Q: What is the target?

A: An SBF1/SBF2 domain-containing protein from stony corals (Scleractinia), possibly just one domain of it. The binder is a 90-residue minibinder.

Q: The target's sequence is MFPVMKRLLHIFSLFLFRCNQADDFEPAKILMNMCFTFFLEVNKEGEEPARQFIVPYLREQPIWKSLRFWNAAFFDAVHSEREIPAISRDVWHSWSPQEQSEYKECDKNSTFAKLGTFLSNMKAFGLSNDTCDEFLHKMSTIADLSDGK

The starting binder's sequence is MSLEELIKNKDPDEESAEKIIEYLKKRYPDLDIAASLLAEGSSKYPIVVANMAALTPLVSRFVKEIEDEEERKEIYDIVEEVFIEMLKAR

Predicted structure:
Amino acid sequence: MFPVMKRLLHIFSLFLFRCNQADDFEPAKILMNMCFTFFLEVNKEGEEPARQFIVPYLREQPIWKSLRFWNAAFFDAVHSEREIPAISRDVWHSWSPQEQSEYKECDKNSTFAKLGTFLSNMKAFGLSNDTCDEFLHKMSTIADLSDGK
Amino acid sequence: MSLEELIKNKDPDEESAEKIIEYLKKRYPDLDIAASLLAEGSSKYPIVVANMAALTPLVSRFVKEIEDEEERKEIYDIVEEVFIEMLKAR
């Protein structure tokens, strides 16, 4: 990791500390997404190039331990970042029971995939297995209820 | 146009990141850009563009909370150096 990138990540860490004290989760959501898309290639002589992600430099921040953050971020991901199209109430009611069931299964599968991604991210940020299990159970219930139950 | 102006007033996208690259080429004409980024059909160029676009909203959000102009300038100088390092030959 370049020295100047480490400096920038340190500055972001101080900013995250302030945001955590204010329950301002937006910077942490942006940075979490960056953690899983941003990487640098690290080339060493006689070795294959490796990808270096930024998670190791951010892991210690208190906001990652906050279930309030993870709940908010997951809820936002499910409702704002849907992979399948939202449909109107009129279209839904025009569908057969089979079509309605297939749509619900696709939406549930998409939400469950996001949950798996979030659990992996939480473990990468150092949350305990017990905390991750609690999140899994809570969000699995919400994912079933988001379809109208 | 400054880096601040490129970051502050736009949602991040590939067009915004490419404008930043053009800004850096103009500001640093001797910048030794990696050949892997200059090749047609480069697999690495889209990654650099995506990384710049990912940083932009975080920088924009962070500097909104900074009242001191000298502090904001320092942040933009660091960000500019990070972008230069992403482009440099290794």
């Amino acid at each position: 990791m370049f020295p100047v990138m480490k400096r920038l990540l340190h500055i972001f860490s101080l900013f995250l500390f302030r945001c955590n004290q204010a329950d301002d989760f937006e910077p942490a959501k942006i940075l979490m997404n960056m953690c899983f898309t941003f990487f640098l290639e690290v080339n060493k002589e006689g070795e294959e190039p490796a990808r270096q992600f930024i998670v190791p430099y951010l892991r210690e921040q208190p906001i990652w331990k906050s279930l309030r953050f993870w709940n908010a971020a997951f809820f936002d991901a499910v409702h704002s970042e849907r992979e399948i199209p939202a449909i109107s109430r009129d279209v839904w009611h025009s569908w057969s029971p089979q079509e309605q069931s297939e749509y619900k299964e696709c939406d549930k599968n998409s939400t469950f995939a996001k949950l798996g991604t979030f659990l992996s991210n939480m473990k990468a940020f150092g949350l305990s297995n017990d905390t991750c299990d609690e999140f899994l159970h809570k969000m699995s219930t919400i994912a079933d209820l988001s379809d109208g139950k | 146009m400054s880096l601040e102006e490129l970051i502050k007033n736009k949602d991040p996208d590939e067009e915004s990141a490419e404008k930043i690259i053009e800004y850096l080429k103009k500001r640093y004409p001797d910048l030794d850009i990696a050949a892997s980024l200059l090749a047609e059909g480069s697999s690495k160029y889209p990654i650099v563009v995506a990384n710049m676009a990912a940083l932009t909203p975080l920088v924009s959000r962070f500097v909104k909370e900074i009242e001191d102009e000298e502090e904001r300038k320092e942040i933009y100088d660091i960000v500019e150096e990070v972008f230069i390092e992403m482009l440099k030959a290794r």

Where do they meet?

A: The binder's third and fourth helices lie against a largely hydrophobic, helical patch of the target that includes Leu8, Phe12, Phe15, Pro27, Ile30 and Met34. Target Phe38 and a short strand adjoin it, and charged residues such as Arg7, Asp24 and Glu41 line the edges. All structures and binding outcomes here are computed, not measured.

Q: Rate the first mutant, with leucine in place of the binder's Arg61 and arginine in place of its Glu65: does it help, hurt or stay neutral?

A: It is predicted to help, and becomes the working design. Arg61 forms a salt bridge with target Asp24 and touches Phe15 and Pro27, while Glu65 rests on Phe15. In the mutant, Arg65 takes over the bridge and Leu61 lies against target Glu26, Pro27 and Ile30. The pair plausibly keeps the charge pairing while adding hydrophobic cover, though neither replacement can be credited alone.

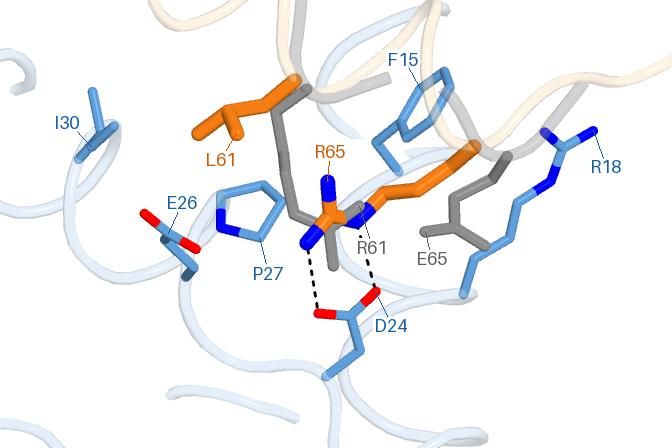
Leucine in place of Arg61 and arginine in place of Glu65 near target Phe15, Asp24, Pro27 and Ile30, with old side chains gray, new ones orange and target residues blue. In every panel, a dashed line is a polar contact in that particular model; the description keeps to bonds found in a majority of the models.

Q: How do leucine in place of Phe62 and threonine in place of Ile78 affect recognition of the target?

A: Predicted recognition improves, and both join the working design. Leu62 keeps the ring's contacts with target Phe12, Phe15 and Pro27 but gives up Ile11. Thr78 stays on target Leu8 and Ile11 and leaves Arg7. Binder Val79 and Val82 gain contacts, so the smaller side chains may let the fourth helix settle better.

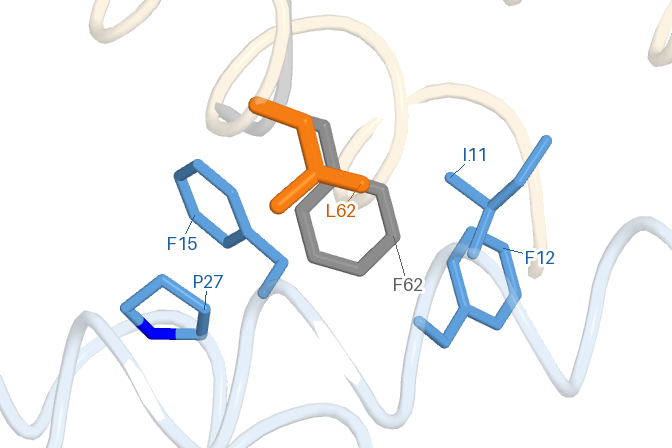
Leucine in place of Phe62, with target Ile11, Phe12, Phe15 and Pro27.

Q: Give me a call on lysine in place of Leu55 with glutamine in place of Glu85: keep, cut or indifferent?

A: Cut; predicted binding worsens greatly. Leu55 sits among target Phe12, Met34 and Phe38, and Glu85 touches Phe2 and Val4. The mutant cannot be placed reliably on the target, so its contacts are unknown. Burying a charge in that hydrophobic cluster is the likelier cause, but the two replacements are not separated.

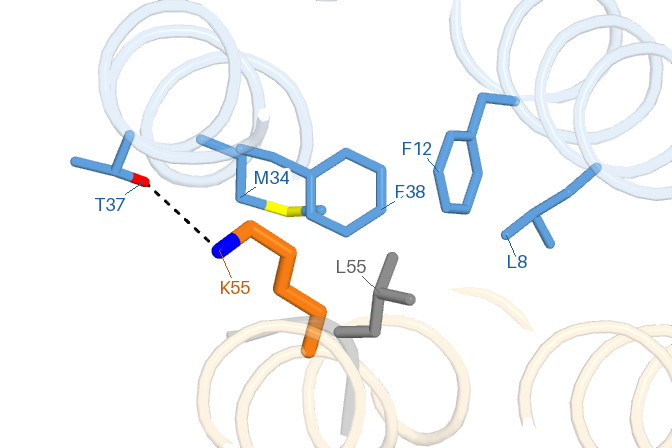
Lysine in place of Leu55, with target Phe12, Met34 and Phe38.

Q: Do serine in place of Leu61 and glutamate in place of Arg65 undermine what the working design does well?

A: Yes, severely, by prediction. Serine only grazes target Glu26 and Ile30, which leucine covers, and Glu65 trades the salt bridge for a negative charge beside target Asp24. Lost packing and repulsion could both contribute.

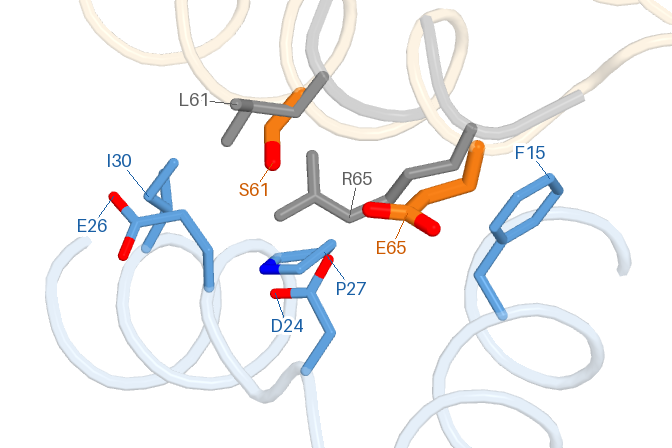
Serine in place of Leu61 and glutamate in place of Arg65, with target Asp24, Glu26, Pro27 and Ile30.

Q: Is binding impaired by glutamate in place of Ala54?

A: No, it is predicted to be preserved. Alanine just brushes target Met34 and Phe38, whereas glutamate lies against both and hydrogen-bonds to Thr37. The cost of stripping water from a carboxylate may cancel those gains. Ala54 stays.

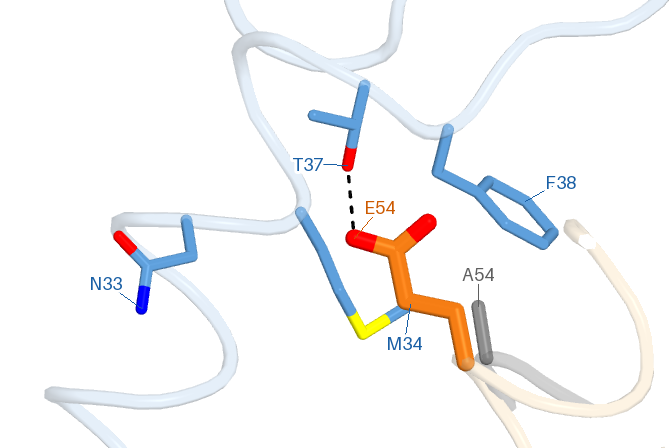
Glutamate in place of Ala54, with target Met34, Thr37 and Phe38.

Q: Does lysine in place of Pro57 give the target a stronger partner?

A: Yes, a stronger one in the prediction, and it is carried forward. Pro57 has no consistent contact in the working design, while lysine reaches target Ile30. Binder Leu58 picks up target Met34, and binder Asn51 moves its hydrogen bond from the backbone of target Phe39 to that of Thr37. Proline lacks the amide hydrogen a helix relies on, so removing it may matter as much as adding lysine.

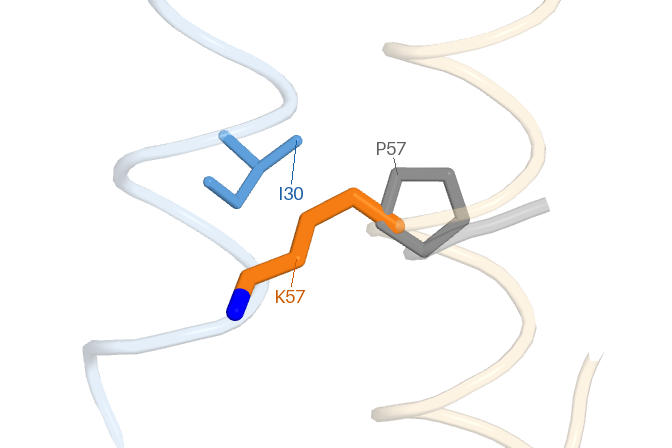
Lysine in place of Pro57, with target Ile30.

Q: Rate phenylalanine in place of Leu58 with tyrosine in place of Ile75.

A: Neutral, as modelled, so neither is kept. Leu58 nestles among target Phe12, Pro27, Ile30, Leu31 and Met34, and the ring loses Ile30 and Met34. Tyr75 keeps isoleucine's contact with target Ile11 and adds Phe15. A loss and a gain may be balancing.

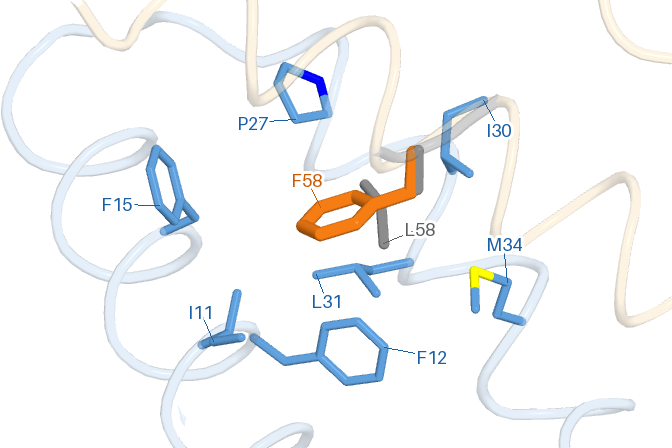
Phenylalanine in place of Leu58, with target Phe12, Pro27, Ile30, Leu31 and Met34.

Q: What does valine in place of Leu62 do to recognition?

A: Predicted recognition suffers. Leucine spans target Phe15 and Pro27, but valine touches only Phe15. It is probably too short to bridge them, and its branching near the backbone suits a helix less well.

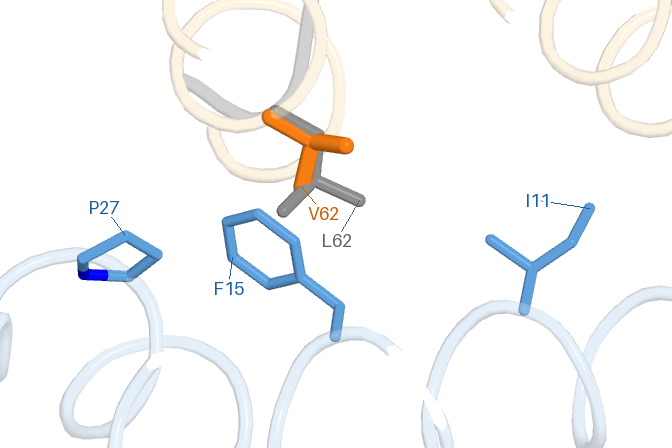
Valine in place of Leu62, with target Ile11, Phe15 and Pro27.

Q: Keep, cut or indifferent on phenylalanine in place of Leu62 with isoleucine in place of Arg65?

A: Cut; modelled binding worsens. Phe62 stays on target Phe15 but exchanges Pro27 for Ile11 and Leu14. Ile65 lies against target Phe15 and Arg18, with no bridge to Asp24. The new hydrophobic contacts apparently fail to repay what is lost around Asp24 and Pro27.

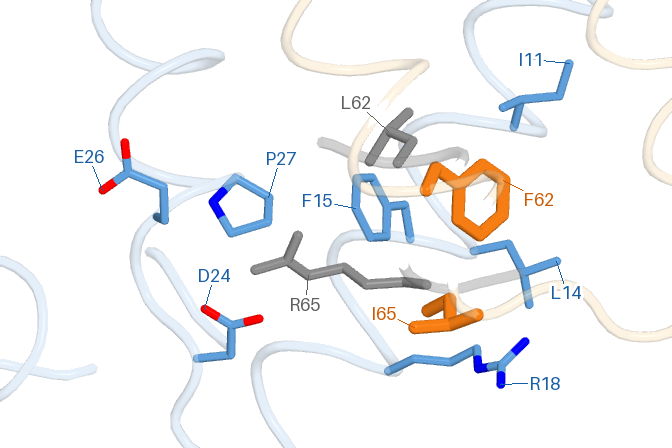
Phenylalanine in place of Leu62 and isoleucine in place of Arg65, with target Ile11, Phe15, Arg18, Asp24 and Pro27.

Q: Is the working design undermined by glutamate in place of Lys57 and alanine in place of Val82?

A: No, the mutant is predicted to keep pace, and is not adopted. Glu57 still touches target Ile30, and Ala82 still touches Leu8. This suggests that position 57 does not depend on a positive charge.

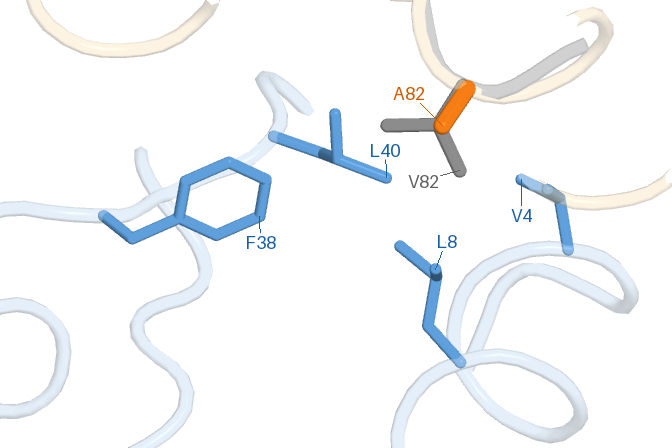
Alanine in place of Val82, with target Val4, Leu8, Phe38 and Leu40.

Q: Does leucine in place of Ala54 impair binding?

A: No, computed binding holds level. Leucine touches target Met34, as alanine now does, and finds no new partner. With glutamate also neutral, this position seems tolerant, and alanine remains.

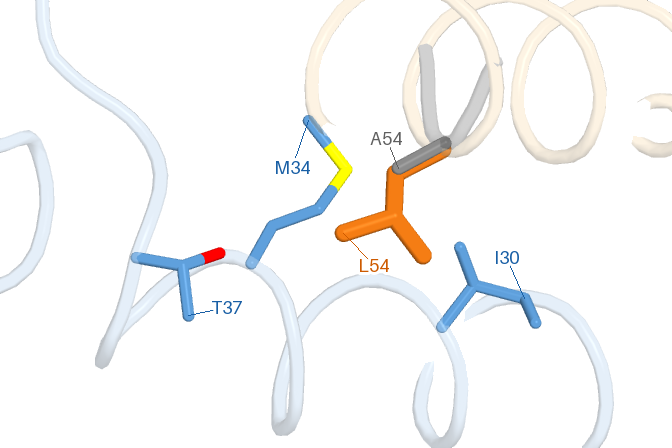
Leucine in place of Ala54, with target Ile30, Met34 and Thr37.

Q: Would glycine in place of Glu85 make a stronger partner?

A: No, the predicted partner is an equivalent one. Glu85 only skims target Phe2, Val4 and Leu40, so there seems little to lose when glycine drops those contacts. Glu85 stays, and its dispensability points further toward Lys55 as the cause of the earlier large loss.

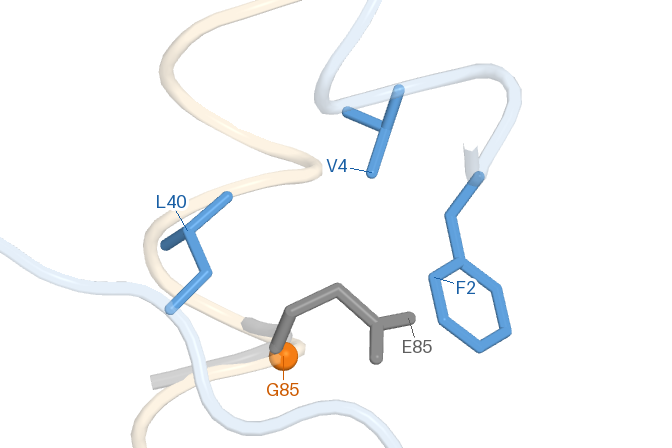
Glycine in place of Glu85, with target Phe2, Val4 and Leu40.

Q: How do you rate valine in place of Leu55 with leucine in place of Glu81?

A: It is predicted to hurt. Val55 retains target Phe38 but no longer reaches Phe12 or Met34. Leu81 still touches target Val4 but cannot form glutamate's salt bridge with Arg7. The bridge between binder Lys44 and target Glu41 goes too, so several losses could share the blame.

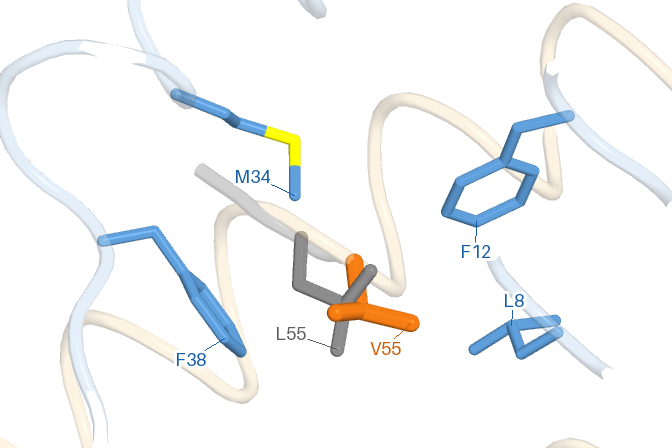
Valine in place of Leu55, with target Phe12, Met34 and Phe38.

Q: How is recognition affected by glutamate in place of Arg65 on its own?

A: It suffers in the prediction. Arginine pairs with target Asp24 and lies along Pro27, whereas glutamate puts like charges together. This isolates position 65 as important. The drop is smaller than when Ser61 accompanies it, hinting that Leu61 also contributes, although the working design has changed in between.

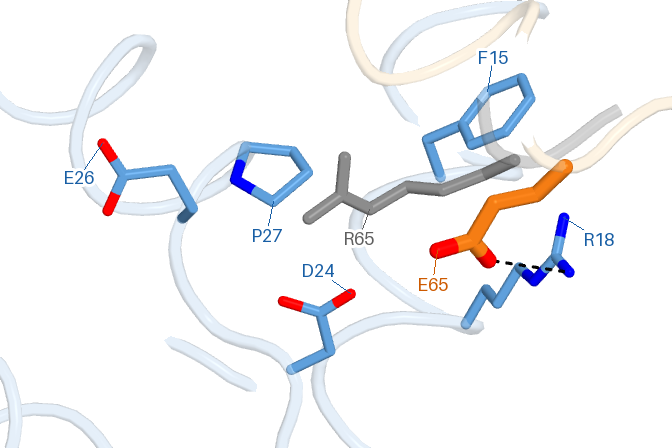
Glutamate in place of Arg65, with target Asp24, Glu26 and Pro27.

Q: What is your call on methionine in place of Lys44 with lysine in place of Glu81?

A: Indifferent; predicted binding is flat, and the working design stands. Met44 trades the bridge to target Glu41 for contact with Phe39. Lys81 keeps target Val4 but faces Arg7 with a like charge. These peripheral bridges appear expendable, perhaps because water screens them, which makes Val55 the likelier culprit in the mutant with Leu81.

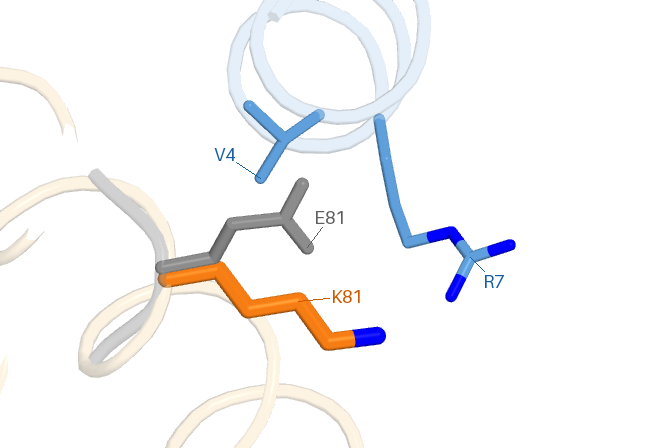
Lysine in place of Glu81, with target Val4 and Arg7.

Q: Do tryptophan in place of Arg65 and glutamate in place of Thr78 undermine the working design?

A: Yes, and the predicted loss is large. Trp65 leaves target Asp24 and Pro27 for Phe15 and Arg18. Glu78 gains a salt bridge with target Arg7, but loses Ile11 and brings a charge next to Leu8. Binder Lys44, Ile47 and Leu55 also lose contacts, suggesting a wider shift that cannot be assigned to either replacement alone.

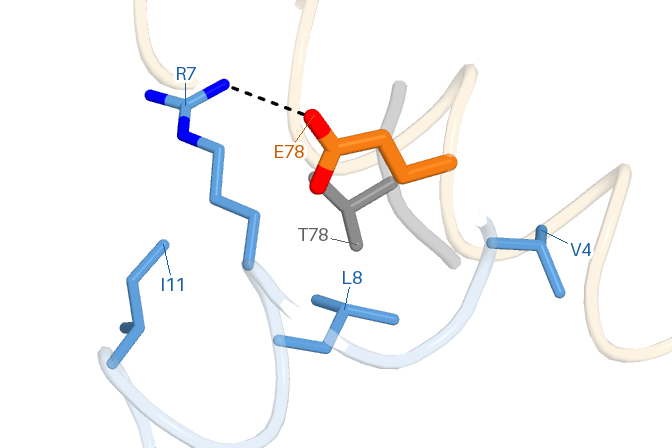
Glutamate in place of Thr78, with target Arg7, Leu8 and Ile11.

Q: Is binding impaired by leucine in place of Asn51?

A: Yes, heavily, according to the prediction. Both side chains touch target Phe38, but only asparagine can hydrogen-bond to the backbone of Thr37. Binder Ile47, Leu55 and Leu58 also lose target Phe39, Phe38 and Met34, respectively. Leucine is similar in size, so the polar amide probably holds this end of the helix in register.

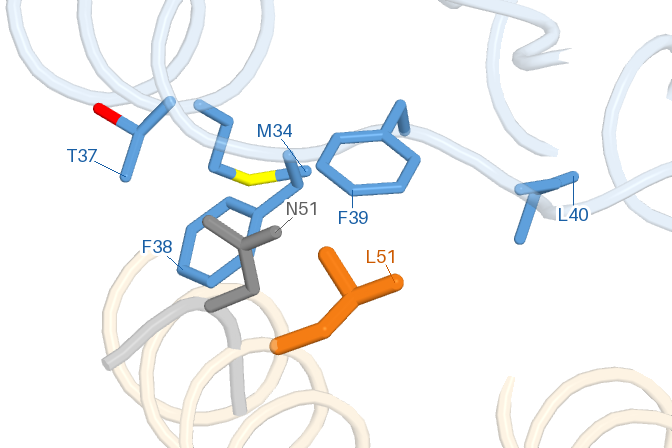
Leucine in place of Asn51, with target Met34, Thr37, Phe38 and Phe39.

Q: Does phenylalanine in place of Leu58, by itself, give the target a stronger partner?

A: No, a weaker one, as computed. The ring keeps target Phe12, Pro27, Ile30 and Leu31 but loses Met34, and binder Leu62 slips off Pro27. A rigid ring seems to fit this hollow less well than leucine. Tyr75 may therefore be compensating in the neutral mutant that carries both.

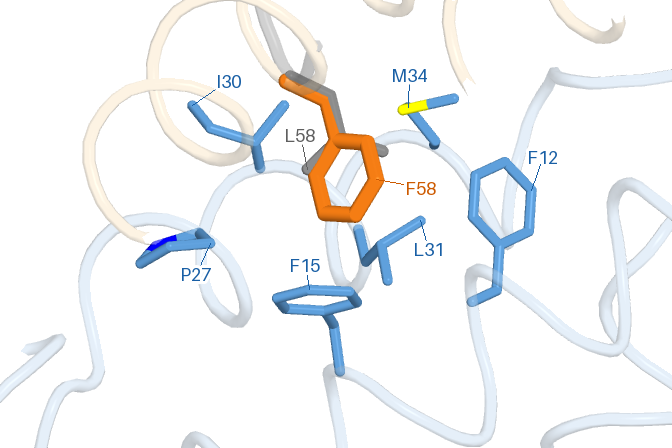
Phenylalanine in place of Leu58, with target Phe12, Pro27, Ile30, Leu31 and Met34.

Q: Rate leucine in place of Ile66: helps, hurts or neutral?

A: Neutral, by prediction. Either hydrophobic side chain at this loop position rests on target Phe15. The salt bridge between binder Glu71 and target Arg18 disappears at no apparent cost. Ile66 stays.

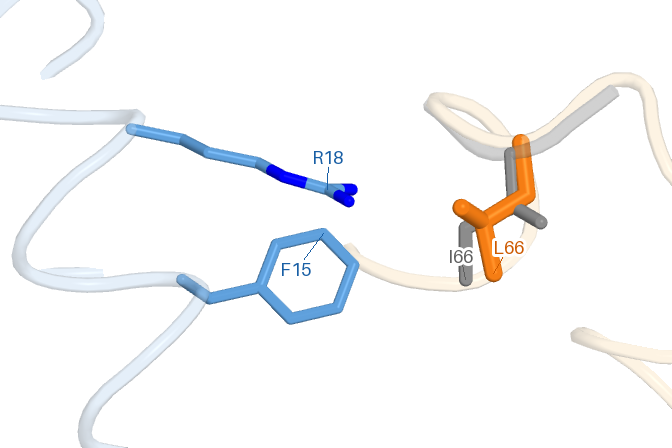
Leucine in place of Ile66, with target Phe15 and Arg18.

Q: Which design comes out best overall?

A: The one carrying Lys57, Leu61, Leu62, Arg65 and Thr78. It is predicted to bind far better than the starting binder, with a confidently modelled interface.

Its sequence is MSLEELIKNKDPDEESAEKIIEYLKKRYPDLDIAASLLAEGSSKYPIVVANMAALTKLVSLLVKRIEDEEERKEIYDTVEEVFIEMLKAR

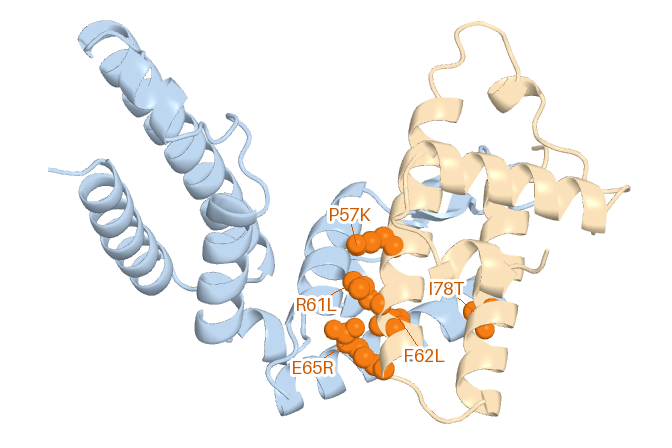
The whole final complex, with the target pale blue, the binder pale orange and side chains that differ from the start as orange spheres.

Q: What does this target want from a binder?

A: The predictions favor a row of leucines on the binder's third helix: Leu55 against target Phe12, Met34 and Phe38, Leu58 in the hollow formed by Phe12, Pro27, Ile30, Leu31 and Met34, and Leu62 across Phe15 and Pro27. Leu61 probably helps beside them. Polar anchors flank that row, with Asn51 bonding to the target's backbone and Arg65 pairing with target Asp24.

They also favor a helix-friendly residue over proline at binder position 57, and Thr78 beside target Leu8 and Ile11, though threonine is never tested alone. Positions 54 and 85 look tolerant, position 66 accepts either leucine or isoleucine, and the outer salt bridges seem optional.

They disfavor leucine at 51, phenylalanine alone at 58, valine at 62 and glutamate at 65. On evidence from paired replacements, it also looks best to avoid a charged or shorter side chain at 55 and a hydrophobic one at 65.